Comparing minibinder variants against an AcrR family regulator

The target was an AcrR family DNA-binding transcriptional regulator from Actinomycetes.

Target sequence: MSSPEPATPAEPARRPRGRPRDPGAEGRILDAALEEYGERGWSGFTMDAVARRAGVGKSTVYLRWQDKDSLLIDAVDARTGGIEDVDTGSFRGDLVELSANLFRHYLDPAGWATLRLAVDAAASPSALGTFSARVAEQHTAAVLAIVGRAVARGEATSDLPPAPLVFSLYGAVTMQTLTLSGSDRQLPDAEIRRRVTELVDFLLR

Starting minibinder: DGVAKFGGYLDEALAEGHDEVILFLAKGYKEALETARENRARFGDPLTPEERAENERLIARAERIIREARERLRRARAQ

This is the structural model for those sequences.
């Protein structure tokens, strides 16, 4: 009369009423959001499709994010860390390293999403516009940290206007990555560094 | 967020006491605070009264730091 039952069929009962957290689920949801946005664009990007791609229930996604704007913003934000972590000991070296980080980022889904968001935000003021402005602030902060160290080393003066430097560096890297298509976007790191070194040397002439 | 990181960089420079760096970062921090406020208004999400009060406090602090750093630099050049 005994049934050879597996010892753990009751594991669903370990999820009490409410919203139990799955730390790995958040990372999968954020990555799925970037992939959906990159494949579908804004109009085709849905929270339901993100949940499906992430392998989670819809309620898990809606618990954390009220709408697809906040989901995409969080996904981009979570994957932009480390760009400003440069300190090579010289002004030129810091600009080269920052530019290489930007170049790699824009070839990655998160960085690409950031550029797409900037365009969408410019066309339609919204939460995307606020986020796009915050991304620009983060890049400005990174350049200002670099210049601050250069001032400390006597390589620049406290009167250096940072905005033209930020726009020149950011704009040039953006345009270089936008002109790549297909397999050309799969650049070896050495080629990325060669291109950004030429850019920085030109800007510092 | 970039504005908060900027405040941290300024605090580090203040602890080190390097007046040219302090002046550079404080001017940049003030401008970042002003731009962030302007962007919030521009995109239809203006600062709340509490956020605006804190923004004005931080700008006033940056302005004091700028004045003091300029004075110290002026004195150092005069010997």
């Amino acid at each position: 009369m005994s049934s050879p039952e597996p010892a753990t069929p009751a594991e669903p009962a370990r999820r009490p009423r409410g919203r139990p957290r799955d730390p790995g689920a958040e990372g999968r949801i954020l990555d799925a959001a970037l992939e959906e946005y990159g494949e579908r664009g804004w109009s085709g990007f849905t929270m339901d499709a993100v949940a499906r791609r992430a392998g989670v229930g819809k309620s898990t996604v809606y618990l954390r994010w009220q709408d697809k704007d906040s989901l995409l913003i969080d996904a981009v934000d979570a994957r932009t860390g480390g760009i400003e972590d440069v300190d090579t000991g010289s002004f030129r070296g810091d600009l080269v390293e920052l530019s290489a980080n930007l170049f790699r980022h824009y070839l990655d889904p998160a960085g690409w999403a950031t550029l797409r968001l900037a365009v969408d935000a410019a066309a339609s003021p919204s939460a995307l516009g606020t986020f796009s402005a915050r991304v620009a602030e983060q890049h400005t902060a990174a350049v200002l940290a670099i210049v601050g160290r250069a001032v400390a080393r006597g390589e620049a003066t406290s009167d250096l206007p940072p905005a033209p430097l930020v726009f020149s560096l950011y704009g040039a890297v953006t345009m270089q990555t936008l002109t790549l298509s297909g397999s050309d976007r799969q650049l070896p790191d050495a080629e990325i560094r060669r291109r950004v070194t030429e850019l920085v040397d030109f800007l510092l002439r | 967020d970039g504005v908060a990181k900027f405040g941290g960089y300024l605090d580090e420079a203040l602890a080190e006491g390097h007046d040219e760096v302090i002046l550079f970062l404080a001017k940049g921090y003030k401008e970042a605070l002003e731009t962030a406020r302007e962007n919030r208004a521009r995109f239809g999400d203006p600062l709340t009264p509490e956020e605006r009060a804190e923004n004005e406090r931080l700008i006033a602090r940056a302005e004091r730091i700028i004045r003091e750093a300029r004075e110290r630099l002026r004195r150092a050049r005069a010997q």

All structures and binding outcomes described here were predicted by computation, and none was measured.

The first variant combined G2H and F24N, and was predicted to engage the target far less well than the starting design, which remained the baseline. The binder's Phe24, on helix 2, had rested against target Leu144, Val147, Gly148 and Ser158, while Gly2 on helix 1 only grazed the surface. The variant had no reliable bound position. A small polar amide is probably a poor substitute for a ring on that largely nonpolar patch, though His2 may share the blame.

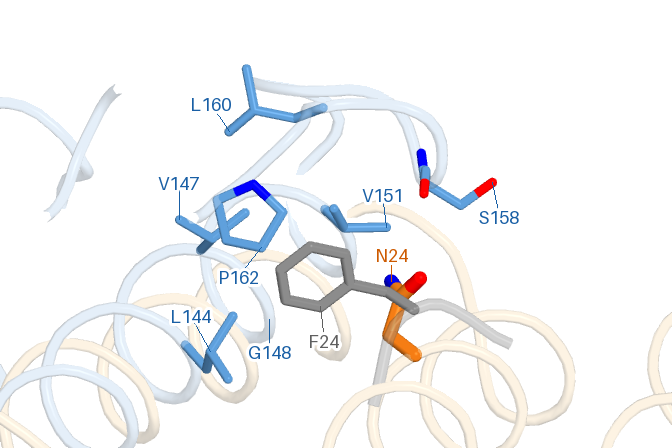
F24N overlaid on the baseline pose, with the old side chain in gray, the new one in orange, and target residues including Leu144, Val147, Gly148 and Ser158 in blue. Each close-up shows one of several predicted models, with close polar atoms joined by dashes; only those that persist from model to model count as bonds in the text.

Predicted binding strength for the V3K and E20L variant was far lower than for the baseline. The binder's Val3 had only brushed target Glu137, and its Glu20 lay lightly against target Val151, Thr157 and Ser158. Such faint contacts did not explain the size of the loss, and the variant gave no dependable complex to inspect.

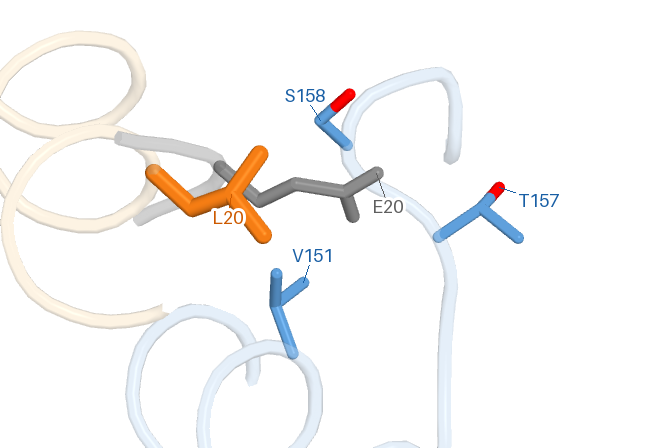
E20L overlaid on the baseline pose beside target Val151, Thr157 and Ser158.

V21F with F24S was likely to be highly detrimental to binding, relative to the baseline. The binder's Val21 had fitted against target Val151 and Ala152, next to the patch under Phe24. The pair in effect moved the aromatic ring one helical turn and left a small hydroxyl group behind. No convincing pose emerged, suggesting that a ring at 21 could not stand in for one at 24.

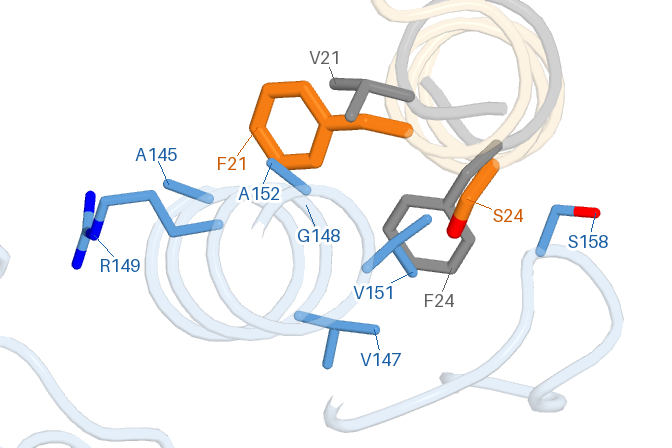
V21F and F24S overlaid on the baseline pose near target Val147, Gly148, Val151 and Ala152.

Given Y9R, A32M and F43L, the model expected greatly improved binding, and this variant became the baseline. The binder's Ala32 had made no consistent contact, whereas Met32 reached target Glu137, Thr140, Ala141 and Leu144. Its long, flexible side chain plausibly filled empty space along that target helix, although the gain belonged to the changes as a set. Arg9 kept the tyrosine's contact with target Ala145, despite lying near the positive charge of target Arg149. Leu43 stayed on target Gly129 but no longer met Pro125. Elsewhere, the binder's Asp1 lost its salt bridge to target Arg134.

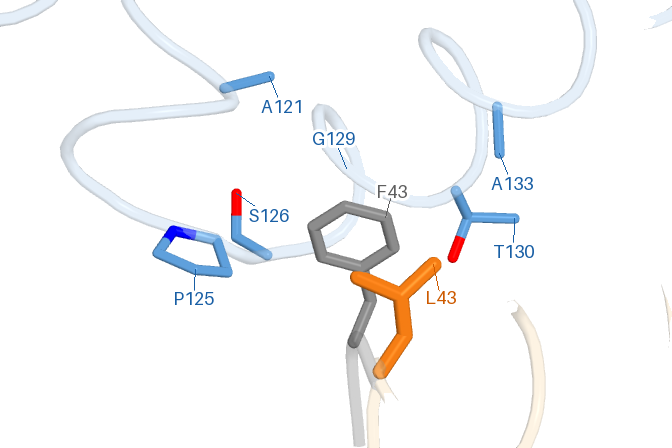
F43L beside target Pro125, Gly129, Thr130 and Ala133.

The next variant, R9Y with L43F, was predicted to be harmful to binding, so Arg9 and Leu43 stayed. It restored the starting residues at both positions while keeping Met32. Tyr9 lay on target Ala145 without the nearby like charge, and Phe43 regained target Pro125 alongside Gly129, so the contacts offered no reason for the decline. The result did suggest that Met32 was not the whole source of the preceding gain.

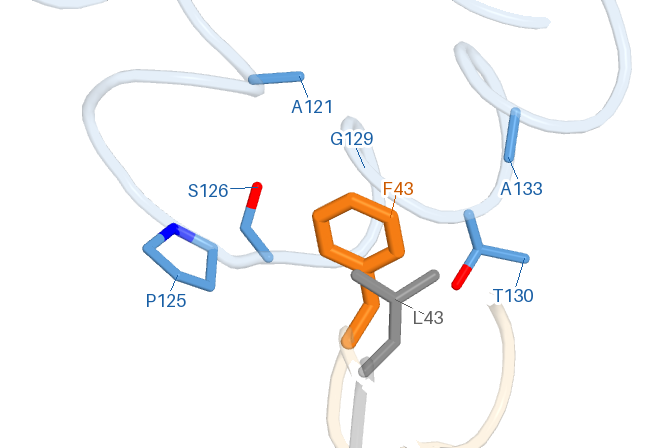
L43F beside target Pro125, Ser126, Gly129 and Ala133.

With R9P, V21T and L25D in place, modelled engagement was far worse than for the baseline. The binder's Arg9 had touched target Ala145, Val21 had covered Val151 and Ala152, and Leu25 had skimmed Leu144 and Gly148. The variant could not be placed with confidence. Each change was a plausible liability: proline disrupts helical hydrogen bonding, threonine adds polarity to a nonpolar contact, and aspartate is costly to remove from water.

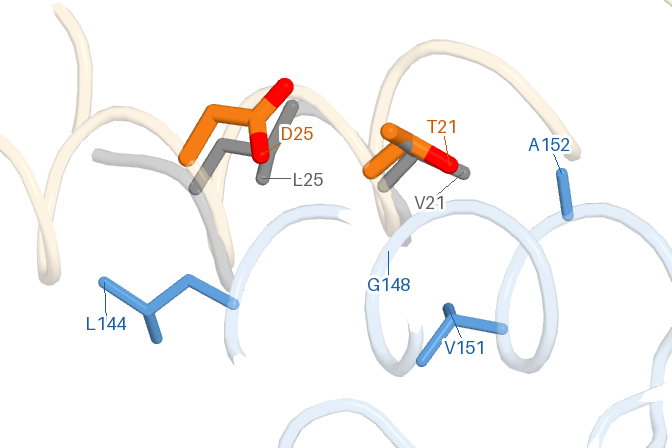
V21T and L25D overlaid on the baseline pose near target Leu144, Gly148, Val151 and Ala152.

Computed binding strength for H18F, F24Y and M32L together fell far below the baseline. The binder's His18, in a loop, had been only marginally in contact with target Ala152, but Phe24 and Met32 both pressed on target Leu144 and its neighbors. Adding a hydroxyl to one and a branch to the other may have spoiled that fit, though there was no trustworthy pose to confirm it.

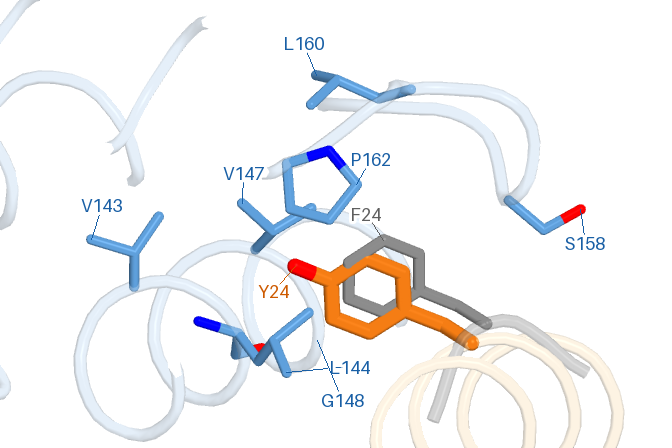
F24Y overlaid on the baseline pose among target Leu144, Val147, Gly148 and Ser158.

The combination of R9A, M32L and L43H was likely to be very damaging to binding. Ala9 lost the contact with target Ala145, while Leu32 met the same target residues as methionine and His43 remained on target Gly129. The binder also shifted, and its Glu20 and Lys27 lost the hydrogen bonds they made to the backbone of target Ser158 in the baseline. Keeping local contacts evidently did not guarantee that distant ones would survive.

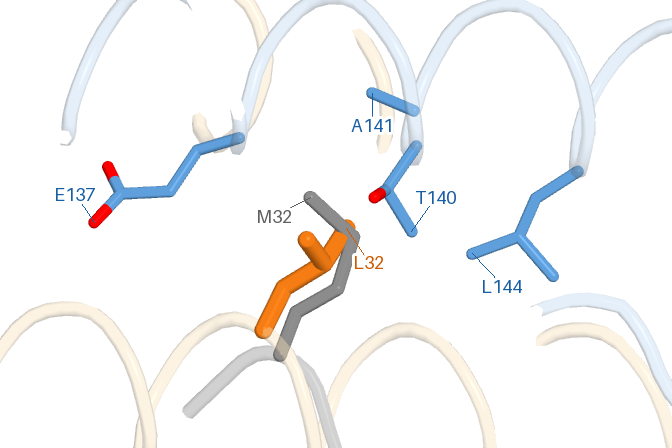
M32L against target Glu137, Thr140, Ala141 and Leu144.

Given F6W and M32L, the model expected sharply diminished binding. The binder's Phe6 had sat on target Ala141 and Leu144, and the larger tryptophan sat on Leu144 and Ala145 instead. Leu32 held target Thr140 and Leu144 but gave up Glu137 and Ala141. A new hydrogen bond from binder Asn39 to target Glu137 did not make up the difference. Uncovering Ala141 may have mattered, since both changed residues had left it.

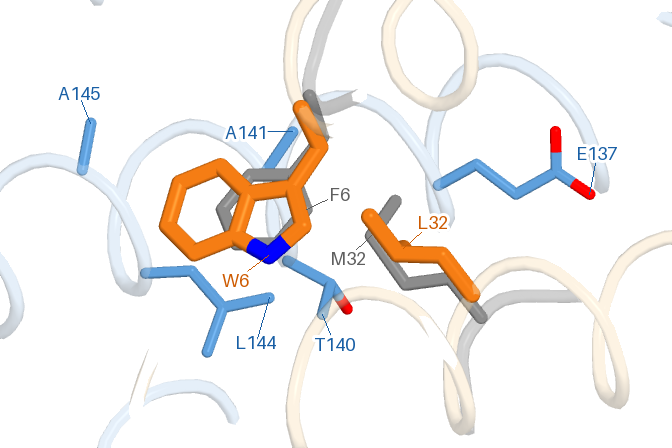
M32L and F6W along target Glu137, Thr140, Ala141, Leu144 and Ala145.

E20H with G28F was predicted to be severely harmful to binding. In this baseline, the binder's Glu20 leaned on target Val151 and Ser158 and hydrogen bonded to both the backbone and side chain of that serine. Gly28 lay just within reach of target Leu144. No credible complex was found. Histidine may have failed to reproduce the carboxylate's bonds, and a ring at 28 may have crowded a closely fitting spot.

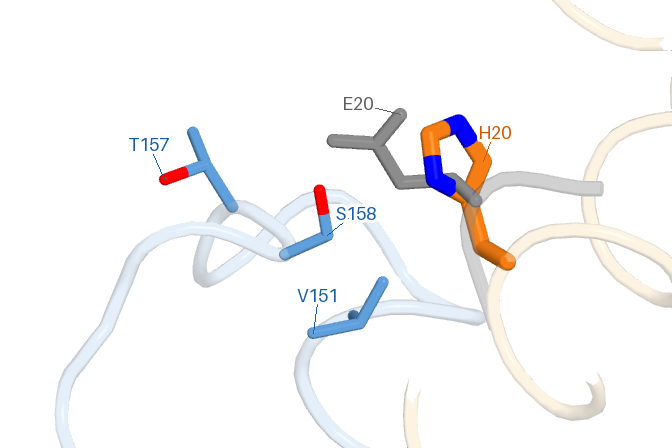
E20H overlaid on the baseline pose next to target Val151, Thr157 and Ser158.

With F6V and L43F in place, the target was predicted to be engaged far better, and both changes entered the baseline. Val6 kept the contacts with target Ala141 and Leu144, and Phe43, like the leucine, lay on target Gly129. The binder's Leu25 now settled against target Leu144, perhaps because less bulk at position 6 allowed a closer fit. L43F had also appeared in a losing variant with R9Y, which made Val6 the more tempting explanation, but neither change was tested alone.

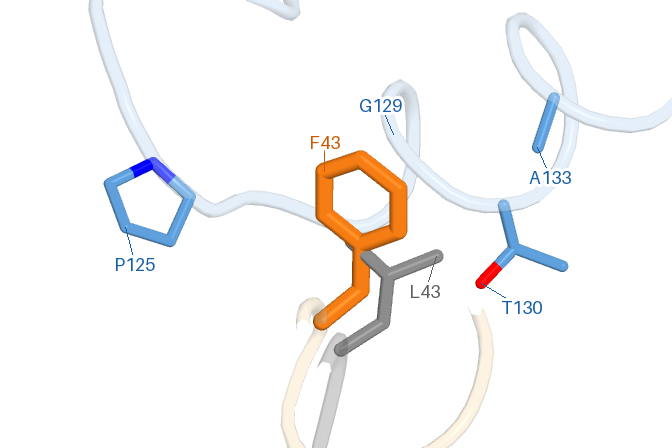
L43F near target Pro125, Gly129, Thr130 and Ala133.

Expected binding strength for the F24Y and L25F variant was far lower than for the new baseline. Tyr24 retained target Leu144, Val147, Gly148 and Ser158 but lost Pro162, which Phe24 reached in the baseline. Phe25 spread beyond target Leu144 onto Ala145 and Gly148, and the binder moved. Enlarging these adjacent side chains probably pushed it out of its preferred seat, despite the wider contact at 25.

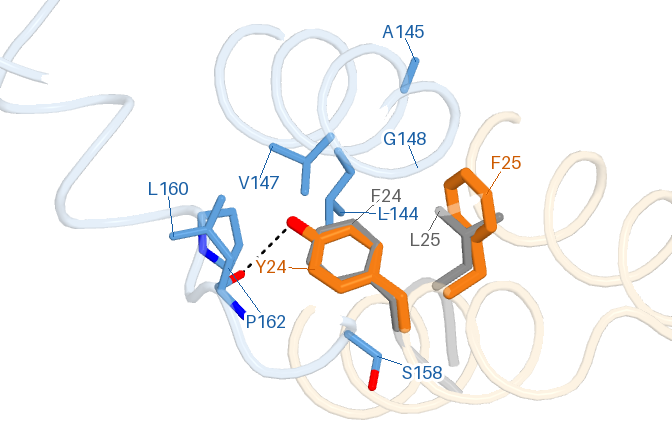
F24Y and L25F against target Leu144, Ala145, Gly148, Ser158 and Pro162.

V6A, E20I and F24Q together were likely to be strongly detrimental to binding. Alanine offered less surface to target Ala141 and Leu144, isoleucine had no side-chain group to bond to the target Ser158 backbone, and glutamine put a polar amide where the Phe24 ring had been. Any of these could have contributed, and the model found no well-defined binding mode.

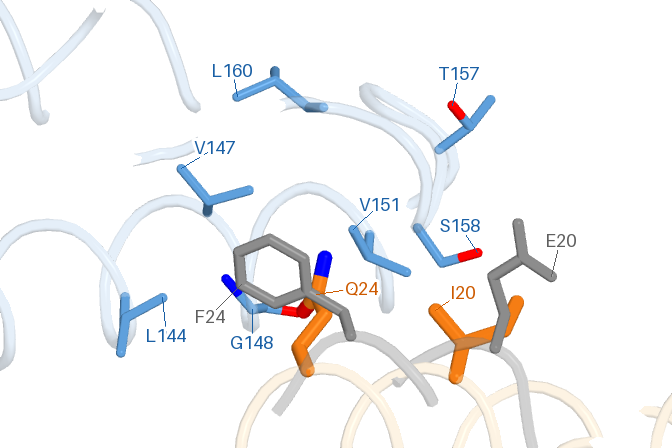
F24Q and E20I overlaid on the baseline pose near target Leu144, Val147, Val151 and Ser158.

Given R9L and L23F, the model expected much weaker binding. The binder's Arg9 had contacted target Ala145 and its Leu23 had lain against target Ser158, but the variant's placement was uncertain. Leucine at 9 removed the positive charge near target Arg149, which might have looked helpful on paper. The old contacts did not reveal whether that change or the bulkier ring at 23 was responsible.

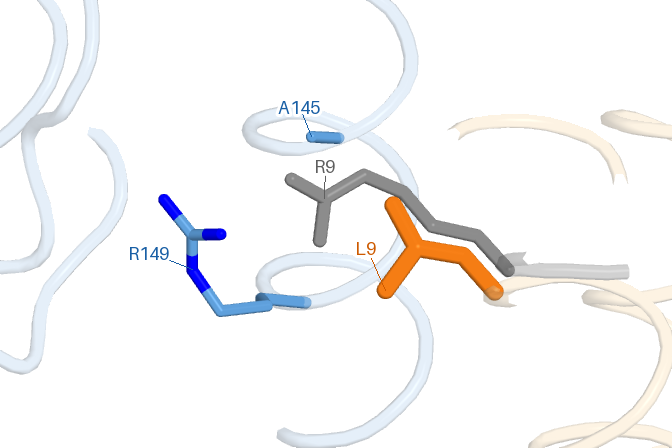
R9L beside target Ala145 and Arg149.

For predicted binding, G2A with A36H was essentially inconsequential, and the baseline was kept. The binder's Gly2 and Ala36 had hardly reached the target. Ala2 now touched target Glu137 and Gln138, and His36 both rested on Glu137 and hydrogen bonded to it. Contacts with these polar side chains may have been worth little more than the interactions with water they replaced.

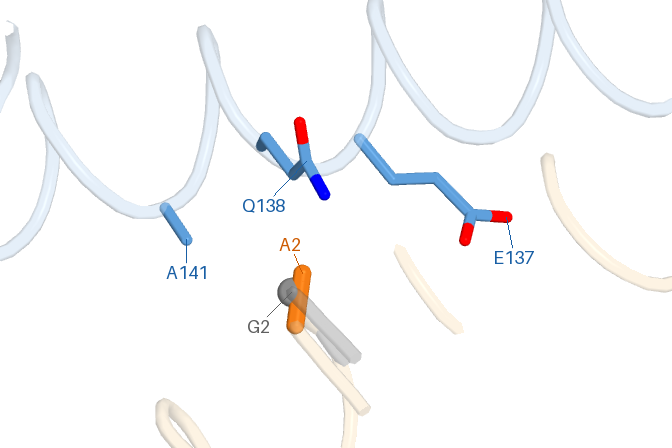
G2A beside target Glu137, Gln138 and Ala141.

With R9K and E20R in place, computed engagement was far poorer than for the baseline. Lysine preserved the charge at position 9, which had faced target Ala145 and Arg149. Arginine at 20 reversed a charge and replaced a hydrogen bond acceptor with a donor, probably a poor match for the target Ser158 backbone where Glu20 had bonded. With no reliable pose, the effects could not be separated.

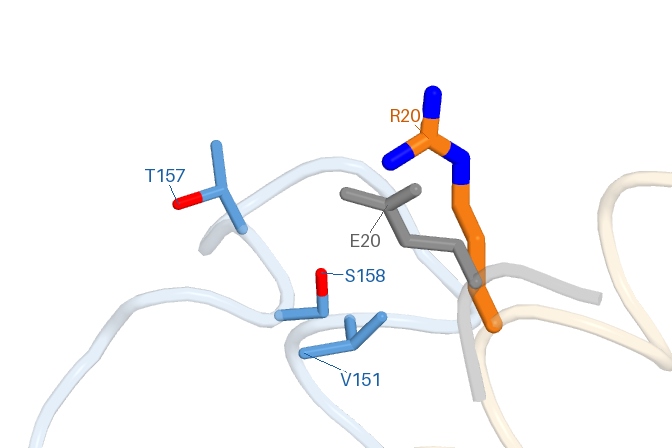
E20R overlaid on the baseline pose by target Val151, Thr157 and Ser158.

Modelled binding strength for the L23I, F24Y and G28R variant was far below the baseline. Tyr24 gained a hydrogen bond to the backbone of target Leu160 but left Gly148 and Pro162, while Arg28 reached target Leu144 and Pro162. Meanwhile Ile23 fell away from target Ser158, the binder's Glu20 and Lys27 lost their bonds to that serine's backbone, and Leu25 came off target Leu144. The new contacts seem to have displaced more valuable ones.

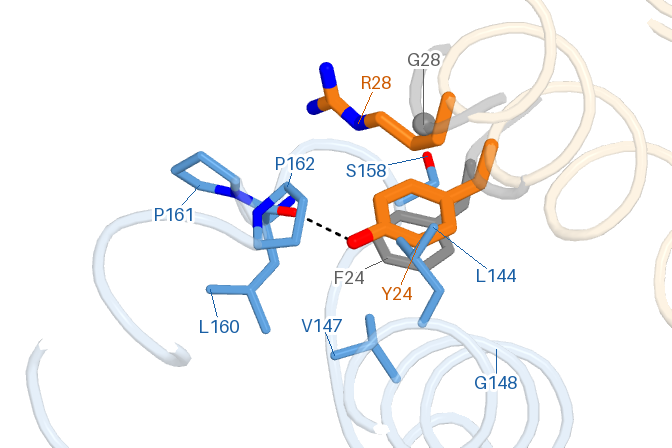
F24Y and G28R among target Leu144, Val147, Ser158, Leu160 and Pro162.

R9H, F24P and F43L together were likely to be highly unfavorable for binding, and were not kept. The binder's Arg9 and Phe43 had touched target Ala145 and Gly129, respectively, and no clear pose survived the changes. Proline at 24 was the chief suspect, since it removed the ring between target Leu144 and Pro162 and could also distort helix 2.

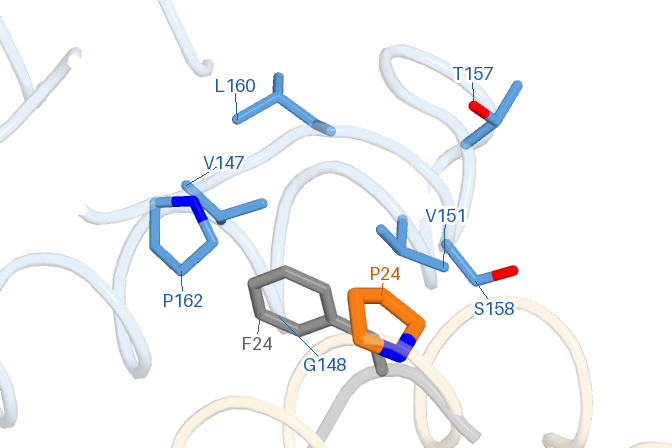
F24P overlaid on the baseline pose near target Val147, Gly148, Ser158 and Pro162.

The best design overall was the baseline established by F6V and L43F, with a confidently modelled interface and far better predicted binding than the start. Because position 43 had returned to phenylalanine, its net changes were F6V, Y9R and A32M.

Final sequence: DGVAKVGGRLDEALAEGHDEVILFLAKGYKEMLETARENRARFGDPLTPEERAENERLIARAERIIREARERLRRARAQ

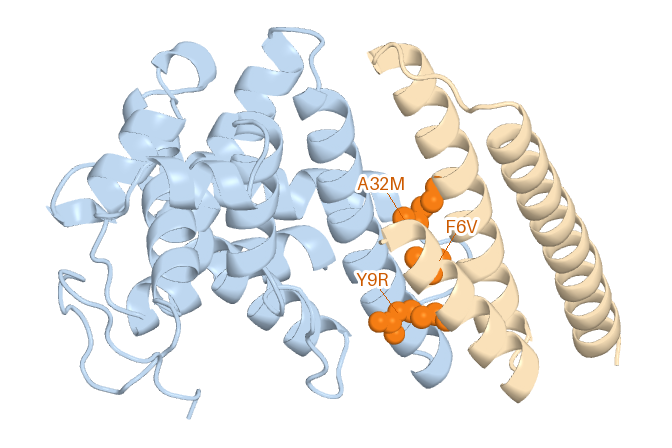
The whole final complex, with the target in pale blue, the binder in pale orange, and the side chains changed by F6V, Y9R and A32M as orange spheres.

Taken together, the predictions favored nonpolar coverage of the target helix around Leu144. On the binder, that meant phenylalanine at 24 reaching target Val147, Gly148 and Pro162, a flexible methionine at 32 lying along target Glu137 to Leu144, and compact Val6 and Leu25 alongside. At the target's loop they favored polar partners, with binder Glu20 and Lys27 bonding to the Ser158 backbone and Lys27 pairing with target Asp159. Around this core, binder His18 and Val21 met target Ala152, Leu23 met Ser158, Asn39 met Ala133 and Phe43 met Gly129. Arginine at binder position 9 was retained on target Ala145 despite the like charge nearby.

The predictions disfavored every variant that replaced the binder's Phe24, even with tyrosine, as well as those that replaced Glu20 or Arg9, put leucine at 32, added bulk at 6, 25 or 28, or placed proline in a helix. Extra contacts with target Glu137 from positions 2 and 36 brought no clear benefit. Because the changes always came in groups, these preferences are inferences, best supported where the pattern recurred, as it did at position 24.